# Editing an antibody against a Flavobacterium acyl carrier protein

The binder covers a mostly helical face of an acyl carrier protein from an unclassified Flavobacterium, where a hydrophobic strip is bordered by polar side chains and short loops. It is an antibody Fv with a heavy chain (HC) and a light chain (LC). All structures and binding outcomes here come from computation, not measurement.

Target: MDKAEFIEKVKEQFLDPVDDLGFDDNFRDFGSYDSLTGMTIMVMIKDEFGYDITEADYRNQKTIQQLFDLVTSRTA

Starting binder: VH: QVQLVQSGPEVKKPGTSMKISCKASGFTFDYYLIQWVRQARGQRLEWIGWIHFRKGYTNYAQKFQERVTITRDMSTSTAYMELSSLRSEDTAVYYCAALEDIDRGLEYWGQGTLVTVSS VL: DIQMTQSPSSLSASVGDRVTITCRASQSVDNLLNWYQQKPGRAPKLLIYAASNLQSGVPSRFSGSGSGTDFTLTISSLQPEDFATYYCQQLFGLSFTFGQGTKLEIK

Computed backbone of the complex, before any changes:
Amino acid sequence: MDKAEFIEKVKEQFLDPVDDLGFDDNFRDFGSYDSLTGMTIMVMIKDEFGYDITEADYRNQKTIQQLFDLVTSRTA
Amino acid sequence: QVQLVQSGPEVKKPGTSMKISCKASGFTFDYYLIQWVRQARGQRLEWIGWIHFRKGYTNYAQKFQERVTITRDMSTSTAYMELSSLRSEDTAVYYCAALEDIDRGLEYWGQGTLVTVSS
Amino acid sequence: DIQMTQSPSSLSASVGDRVTITCRASQSVDNLLNWYQQKPGRAPKLLIYAASNLQSGVPSRFSGSGSGTDFTLTISSLQPEDFATYYCQQLFGLSFTFGQGTKLEIK
């Protein structure tokens, strides 16, 4: 999965569209992000990449770029 | 009145499956996480799993991963929990609970469904 | 899964007593810990959410404290209706594990 596909899958977890979310934005500041959004992002990563991301590691990532780098480093 | 209404009690044979329902009454599940919890007589509460109602993502306790399936029907605001390969130790009251946010106090519980597994 | 251990497993107390129940997590759960009260034959009732926030409609004699791995539920002056089993539940991980419970009995 490339970076362009990854950000679209992250955007899909939001209840409302977040078309203006970019790779270098803090994704927690966008749309209706809430704790359930974060949980579905973590499960999406588990389902799509086979990576059981921890809450601690997830909370340390502020941008989509950071999250993608973490996920790809753990699944390469 | 806002509440969760669960399906009625069941008696099952070992080796079969059971499927119980949890329906929102007076509200909809659209923005809720629905968790399932069980309790055998005199025993602790045991978390089974959850479903994000709108997105359909699930997560299950390791103990149940091989035998549990949690689903939902968005048109009826109903969540379901199915447990397969039943054993006598699966005899318990099964609860559903809905929560909107993990760090807020808005939480609804169903009345419980007794499932008895006996030969 | 994050393991939650409650102490004590049971205790006896009298009406008017101050009671404390503890819950310890196998790893930090930040403040994402709920306390429940359960009476026989009934669903659990949420008392405290996010470690220290009193749920609407719960008497002010109940309070919660702690963060990280160590949490406490306190009942400042025990009432007859408080004899029940108390559970903690963590909501930090993707699995929402419960403590084993603390049965509070009348002395």

Numbering is sequential along each chain. Binder residues are labelled HC or LC, and unlabelled residues belong to the target. Leu36, Met39, Met42 and Val43 form the strip, with Gln13, Leu15, Asp34, Ser35, Lys46, Glu55 and Arg59 around it. Each variant is built on and compared with the template, the best design so far.

## Variant 1

Does HC Asp101His weaken the interaction with the target?

Prediction: No, it is essentially unaffected. The aspartate hydrogen-bonds to Ser35, whereas histidine bonds to Asp34. Trading one polar partner for its neighbour seems an even exchange, and the template stays.

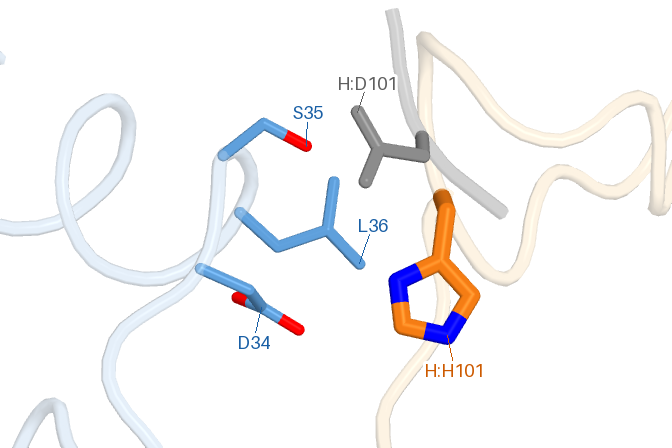
HC Asp101His beside Asp34, Ser35 and Leu36, with the old side chain gray, the new one orange and target residues blue. Throughout, dashed lines are the polar contacts of just the one model drawn; a bond that most other predictions lack is treated as absent in the text.

## Variant 2

Which binds more tightly, the template or HC Tyr32Asp + LC Phe92Trp?

Prediction: The template. HC position 32 loses a faint contact with Leu36. LC Phe92 lies against Glu55 and Arg59, but tryptophan keeps only Glu55, and the salt bridge from LC Asp30 to Arg59 disappears. Losing hold of Arg59 may matter, though either edit could be responsible.

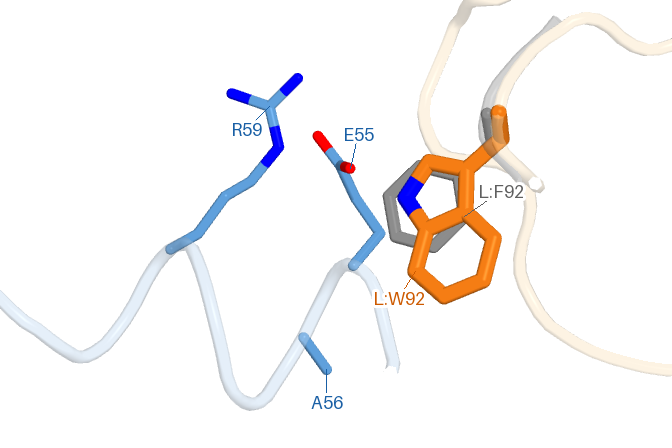
LC Phe92Trp with Glu55, Ala56 and Arg59.

## Variant 3

Is HC His52Phe deleterious to binding?

Prediction: No, it is advantageous. In CDR-H2, histidine rests on Thr40, while phenylalanine also reaches Leu36. A larger, nonpolar ring probably suits this edge of the strip. Nearby, HC Tyr31 gains a hydrogen bond to the Gln13 backbone. This variant becomes the template.

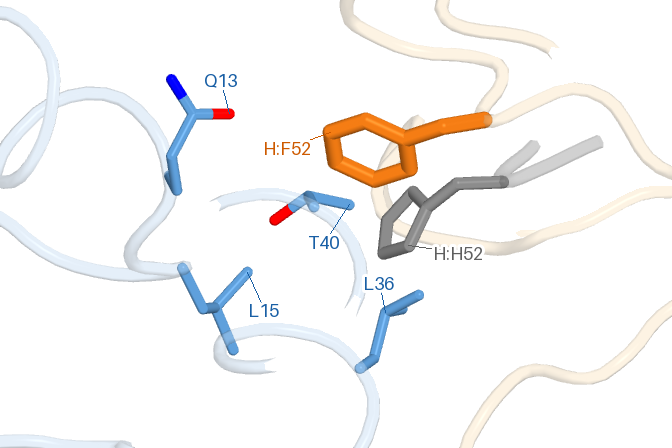
HC His52Phe with Gln13, Leu15, Leu36 and Thr40.

## Variant 4

Is HC Tyr31Lys + HC Asp103Asn a better binder than the template?

Prediction: No, it is far poorer. HC Tyr31, in CDR-H1, nestles against Gln13, Phe14, Leu15 and Leu36 and hydrogen-bonds to Thr37 and the Gln13 backbone. Lysine merely grazes Leu36. HC Asp103, in CDR-H3, bonds to the backbone and side chain of Ser35, and asparagine holds neither. Either loss could explain the drop.

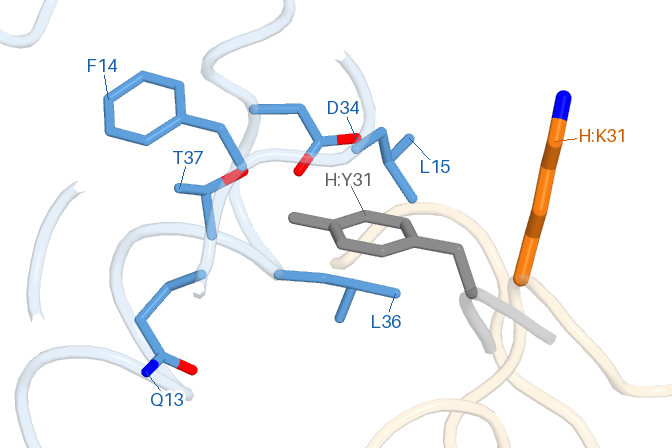
HC Tyr31Lys with Gln13, Phe14, Leu15, Leu36 and Thr37.

## Variant 5

What would you expect HC Leu99Phe + LC Phe96Glu to do to binding strength?

Prediction: Probably nothing. HC position 99 only brushes Leu36 with either side chain. Glutamate gives up most of the LC ring's contact with Met39, but HC Leu33 and HC Trp50 close in on that methionine, perhaps compensating. The template stays.

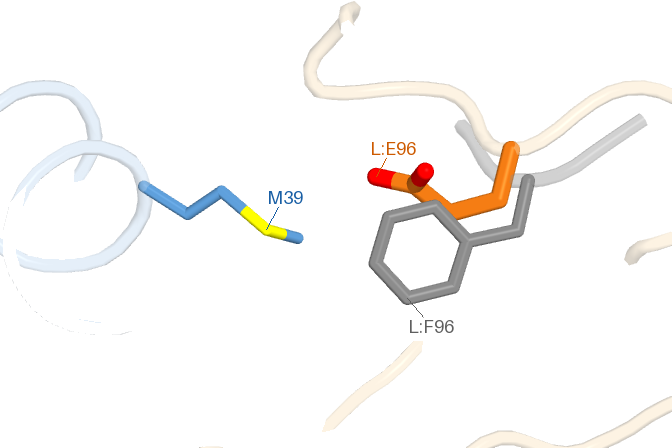
LC Phe96Glu beside Met39.

## Variant 6

Does HC Tyr31Met + HC Arg54Glu weaken the interaction?

Prediction: Yes, greatly. Methionine retains only Leu15 among the tyrosine's partners. HC Arg54 donates hydrogen bonds to the backbone of Phe14 and Leu15, which glutamate cannot do. Both edits loosen the hold on the same loop, so their shares cannot be separated.

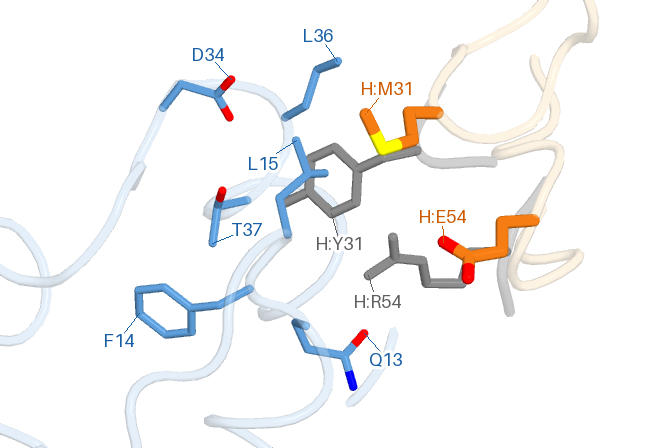
HC Tyr31Met + HC Arg54Glu with Gln13, Phe14, Leu15, Leu36 and Thr37.

## Variant 7

Compare HC Thr58Ala + HC Asp103Leu with the template: which binds more tightly?

Prediction: The template, by a wide margin. HC position 58 stays at the fringe of Val43, while leucine at HC position 103 forfeits the Ser35 hydrogen bonds. That is the likelier cause, suggesting that the aspartate is worth keeping despite the like charge of nearby Asp34.

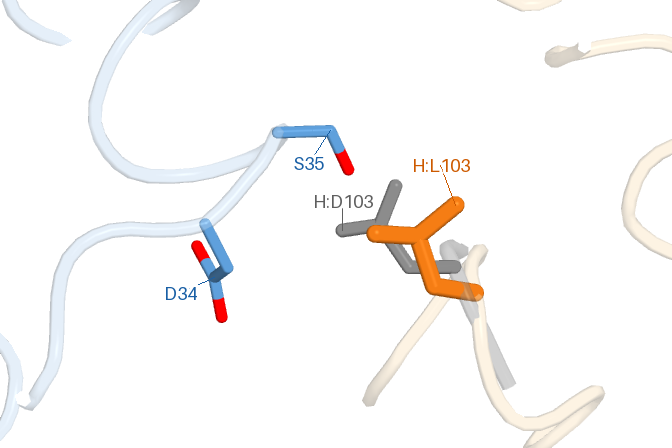
HC Asp103Leu beside Asp34 and Ser35.

## Variant 8

Is HC Leu106Arg + LC Phe96Leu deleterious to binding?

Prediction: No, it is advantageous. HC position 106 has no lasting target contact before or after. Leucine keeps the LC contact with Met39, while HC Leu33 gains Met39 and HC Ile102 settles against Ser35. The smaller side chain may let its neighbours fit better, but neither edit is tested alone. Both enter the template.

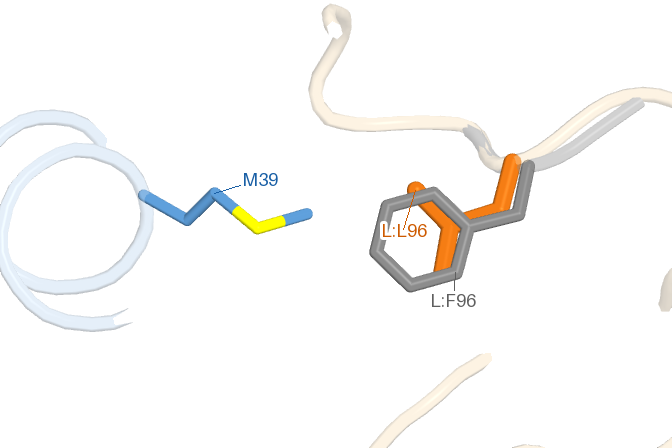
LC Phe96Leu beside Met39.

## Variant 9

Would HC Asp103Gly + LC Leu32Pro make a better binder than the template?

Prediction: No, a much poorer one. Glycine abandons the Ser35 hydrogen bonds, and proline loses the leucine's glancing contacts with Ser35 and Arg59. Proline could also distort CDR-L1, but the loss at Ser35 echoes variants 4 and 7.

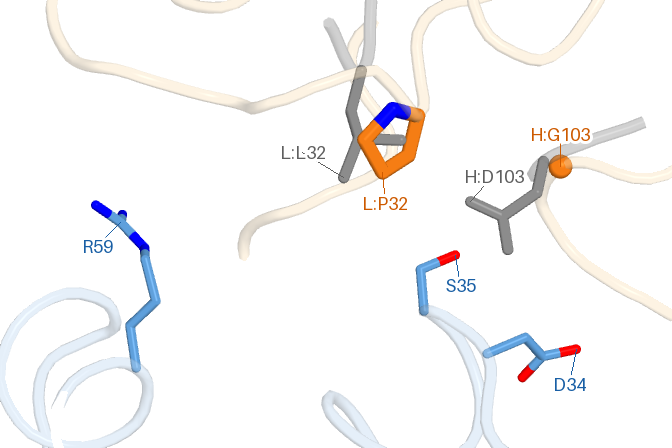
HC Asp103Gly + LC Leu32Pro with Asp34, Ser35 and Arg59.

## Variant 10

What should HC Phe29Asn + HC Lys55Asn do to binding strength, if anything?

Prediction: Probably strengthen it. HC position 29 largely withdraws from Leu15, and HC position 55 trades a salt bridge with Glu12 for a hydrogen bond to Gln13. HC Phe52 and HC Ile102 gain contact with Leu36. Better seating there may outweigh the losses, though the credit cannot be divided. Both edits join the template.

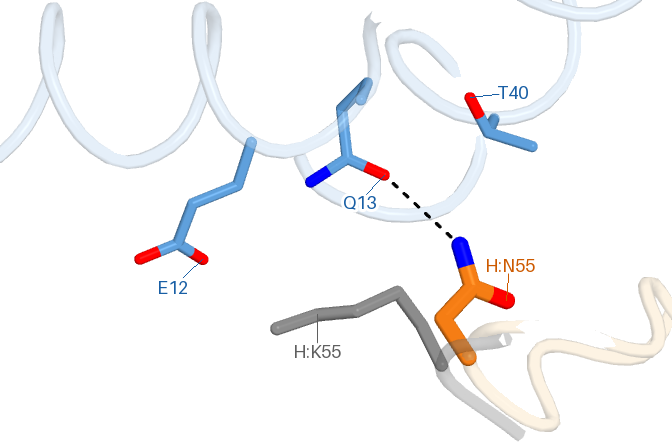
HC Lys55Asn with Glu12, Gln13 and Thr40.

## Variant 11

Does HC Tyr31Leu + LC Phe92Gln weaken the interaction?

Prediction: Yes, severely. Leucine touches Leu15 but cannot supply the tyrosine's hydrogen bonds or match its spread across Phe14 and Leu36. Glutamine keeps Glu55 and loses Arg59. An aromatic ring goes from each chain, and both removals may contribute.

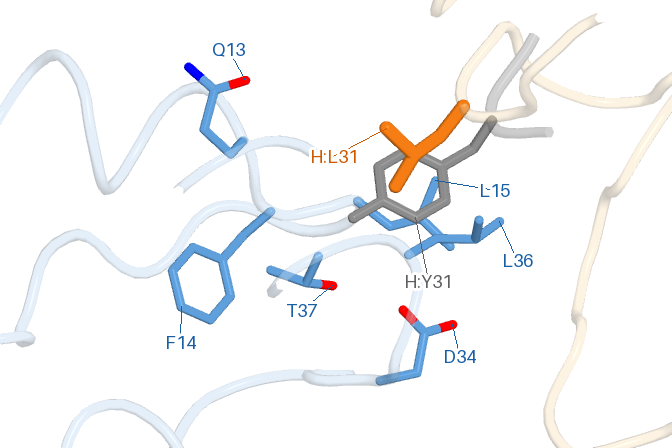
HC Tyr31Leu with Gln13, Phe14, Leu15, Leu36 and Thr37.

## Variant 12

Which binds more tightly, HC Asn59Asp or the template?

Prediction: Neither; they look equivalent. A hydrogen bond to Lys46 becomes a salt bridge. The cost of stripping water from a charged group may cancel the added attraction. The edit is not kept.

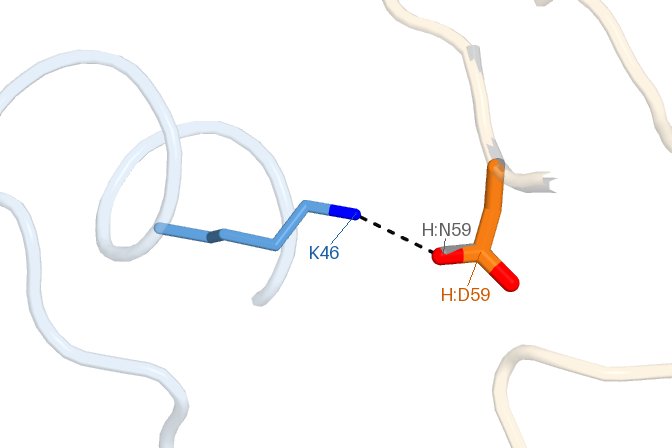
HC Asn59Asp beside Lys46.

## Variant 13

Is HC Leu33Ser + LC Leu94Asp deleterious to binding?

Prediction: Yes, strongly. Serine scarcely reaches Leu36, which HC Leu33 covers. LC Leu94, in CDR-L3, lies across Met39, Met42 and Val43, with a backbone hydrogen bond to Glu55. Aspartate loses these contacts and sits near acidic Asp52 and Glu55. Lost hydrophobic cover and charge repulsion probably combine.

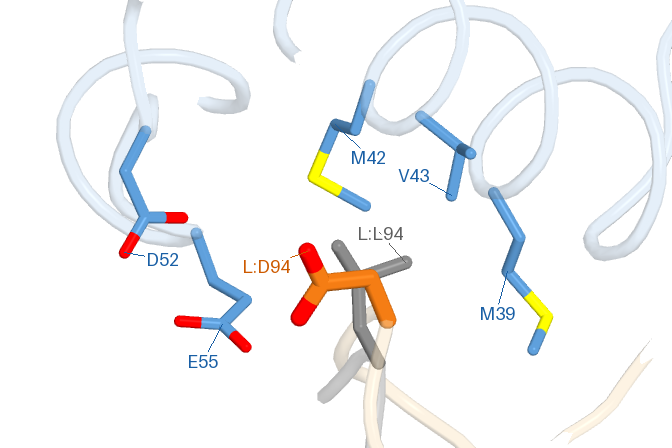
LC Leu94Asp with Met39, Met42, Val43, Asp52 and Glu55.

## Variant 14

Is the LC Leu32Met version a better binder than the template?

Prediction: No, they are on par. Leucine skims Ser35 and Arg59, and methionine skims only Ser35. This peripheral site seems to tolerate a similar nonpolar side chain. The template stays.

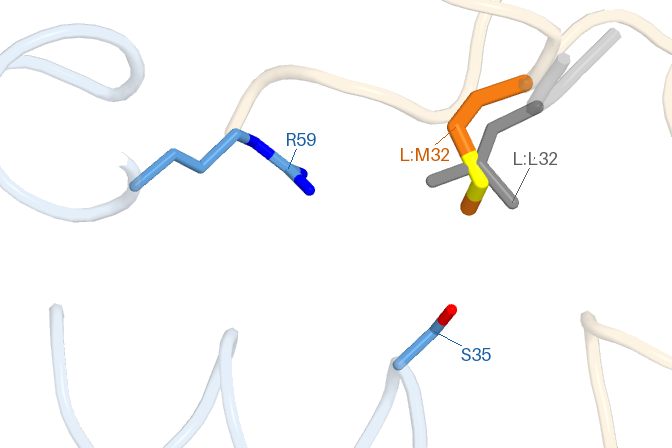
LC Leu32Met with Ser35 and Arg59.

## Variant 15

What would you expect from HC Tyr31Val + LC Gly93Asp?

Prediction: Probably weaker binding. Valine keeps only Leu15, and HC Phe52 and HC Ile102 slip off Leu36. LC position 93 remains marginal to Met39 and Glu55. Losing the tyrosine is the likelier cause, though the contacts do not explain why the drop is smaller than with its other replacements.

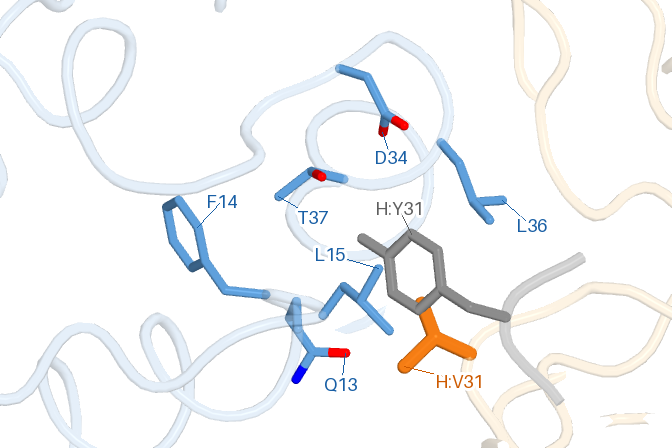
HC Tyr31Val with Gln13, Phe14, Leu15, Leu36 and Thr37.

## Variant 16

Does LC Phe92Tyr weaken the interaction?

Prediction: No, it is essentially unaffected. Tyrosine preserves the ring's contacts with Glu55 and Arg59 and adds hydrogen bonding to Arg59. Such bonds may merely replace those made with water. The template stays.

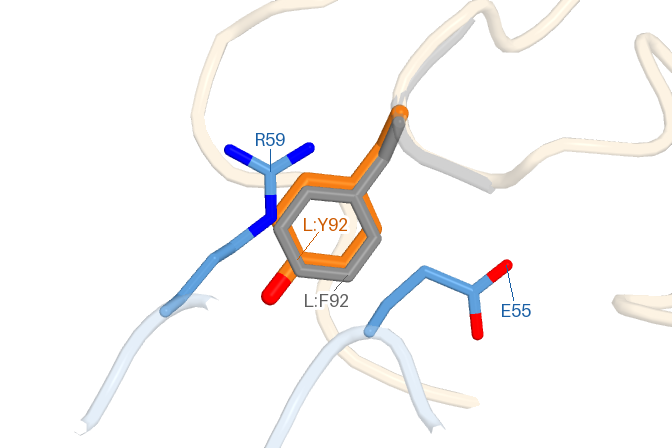
LC Phe92Tyr with Glu55 and Arg59.

## Variant 17

Compare HC Phe52Leu + HC Asn59Asp with the template: which binds more tightly?

Prediction: The template. Leucine still meets Leu36 and Thr40, and aspartate again pairs with Lys46, but HC Ile102 loses Leu36 and Met39. Because HC Asn59Asp alone is neutral, HC Phe52Leu is the probable cause. The ring may fill this space better than leucine does.

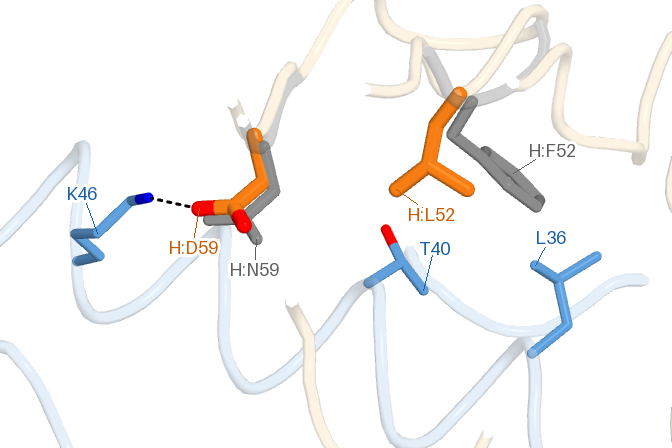
HC Phe52Leu + HC Asn59Asp with Leu36, Thr40 and Lys46.

## What the predictions favor

The best design is variant 10, carrying HC Phe29Asn + HC His52Phe + HC Lys55Asn + HC Leu106Arg + LC Phe96Leu. It is predicted to bind far better than the start, with a confidently modelled interface.

Final binder: VH: QVQLVQSGPEVKKPGTSMKISCKASGFTNDYYLIQWVRQARGQRLEWIGWIFFRNGYTNYAQKFQERVTITRDMSTSTAYMELSSLRSEDTAVYYCAALEDIDRGREYWGQGTLVTVSS VL: DIQMTQSPSSLSASVGDRVTITCRASQSVDNLLNWYQQKPGRAPKLLIYAASNLQSGVPSRFSGSGSGTDFTLTISSLQPEDFATYYCQQLFGLSLTFGQGTKLEIK

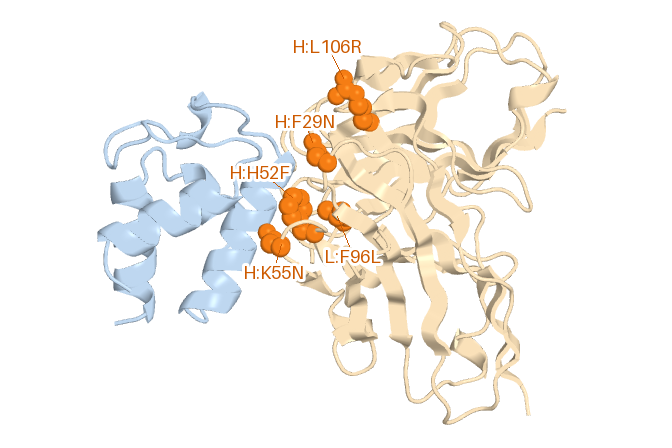
The final complex, with the target pale blue, the binder pale orange and side chains that differ from the start as orange spheres.

The predictions favor nonpolar cover over the strip: HC Leu33 on Leu36, HC Ile102 on Leu36 and Met39, and LC Leu94 across Met39, Met42 and Val43. HC Trp50 and HC Tyr57, both untested, also cover Val43. At HC position 52, phenylalanine is preferred to histidine and apparently to leucine.

Around the strip, they favor HC Tyr31 for its ring and hydrogen bonds, HC Asp103 for Ser35, and the donors HC Arg54 and HC Asn55 along the Gln13 to Leu15 stretch. Every variant replacing HC Tyr31 or HC Asp103 fares worse, although each carries a second edit. Phenylalanine or tyrosine suits LC position 92 beside Arg59, and asparagine or aspartate suits HC position 59 beside Lys46.

The changes to avoid are those that uncover the strip, put an acid at LC position 94, or give up the hydrogen bonds to Ser35, Thr37 and the Gln13 to Leu15 backbone. Extra polar bonds to Lys46 or Arg59 bring no predicted gain.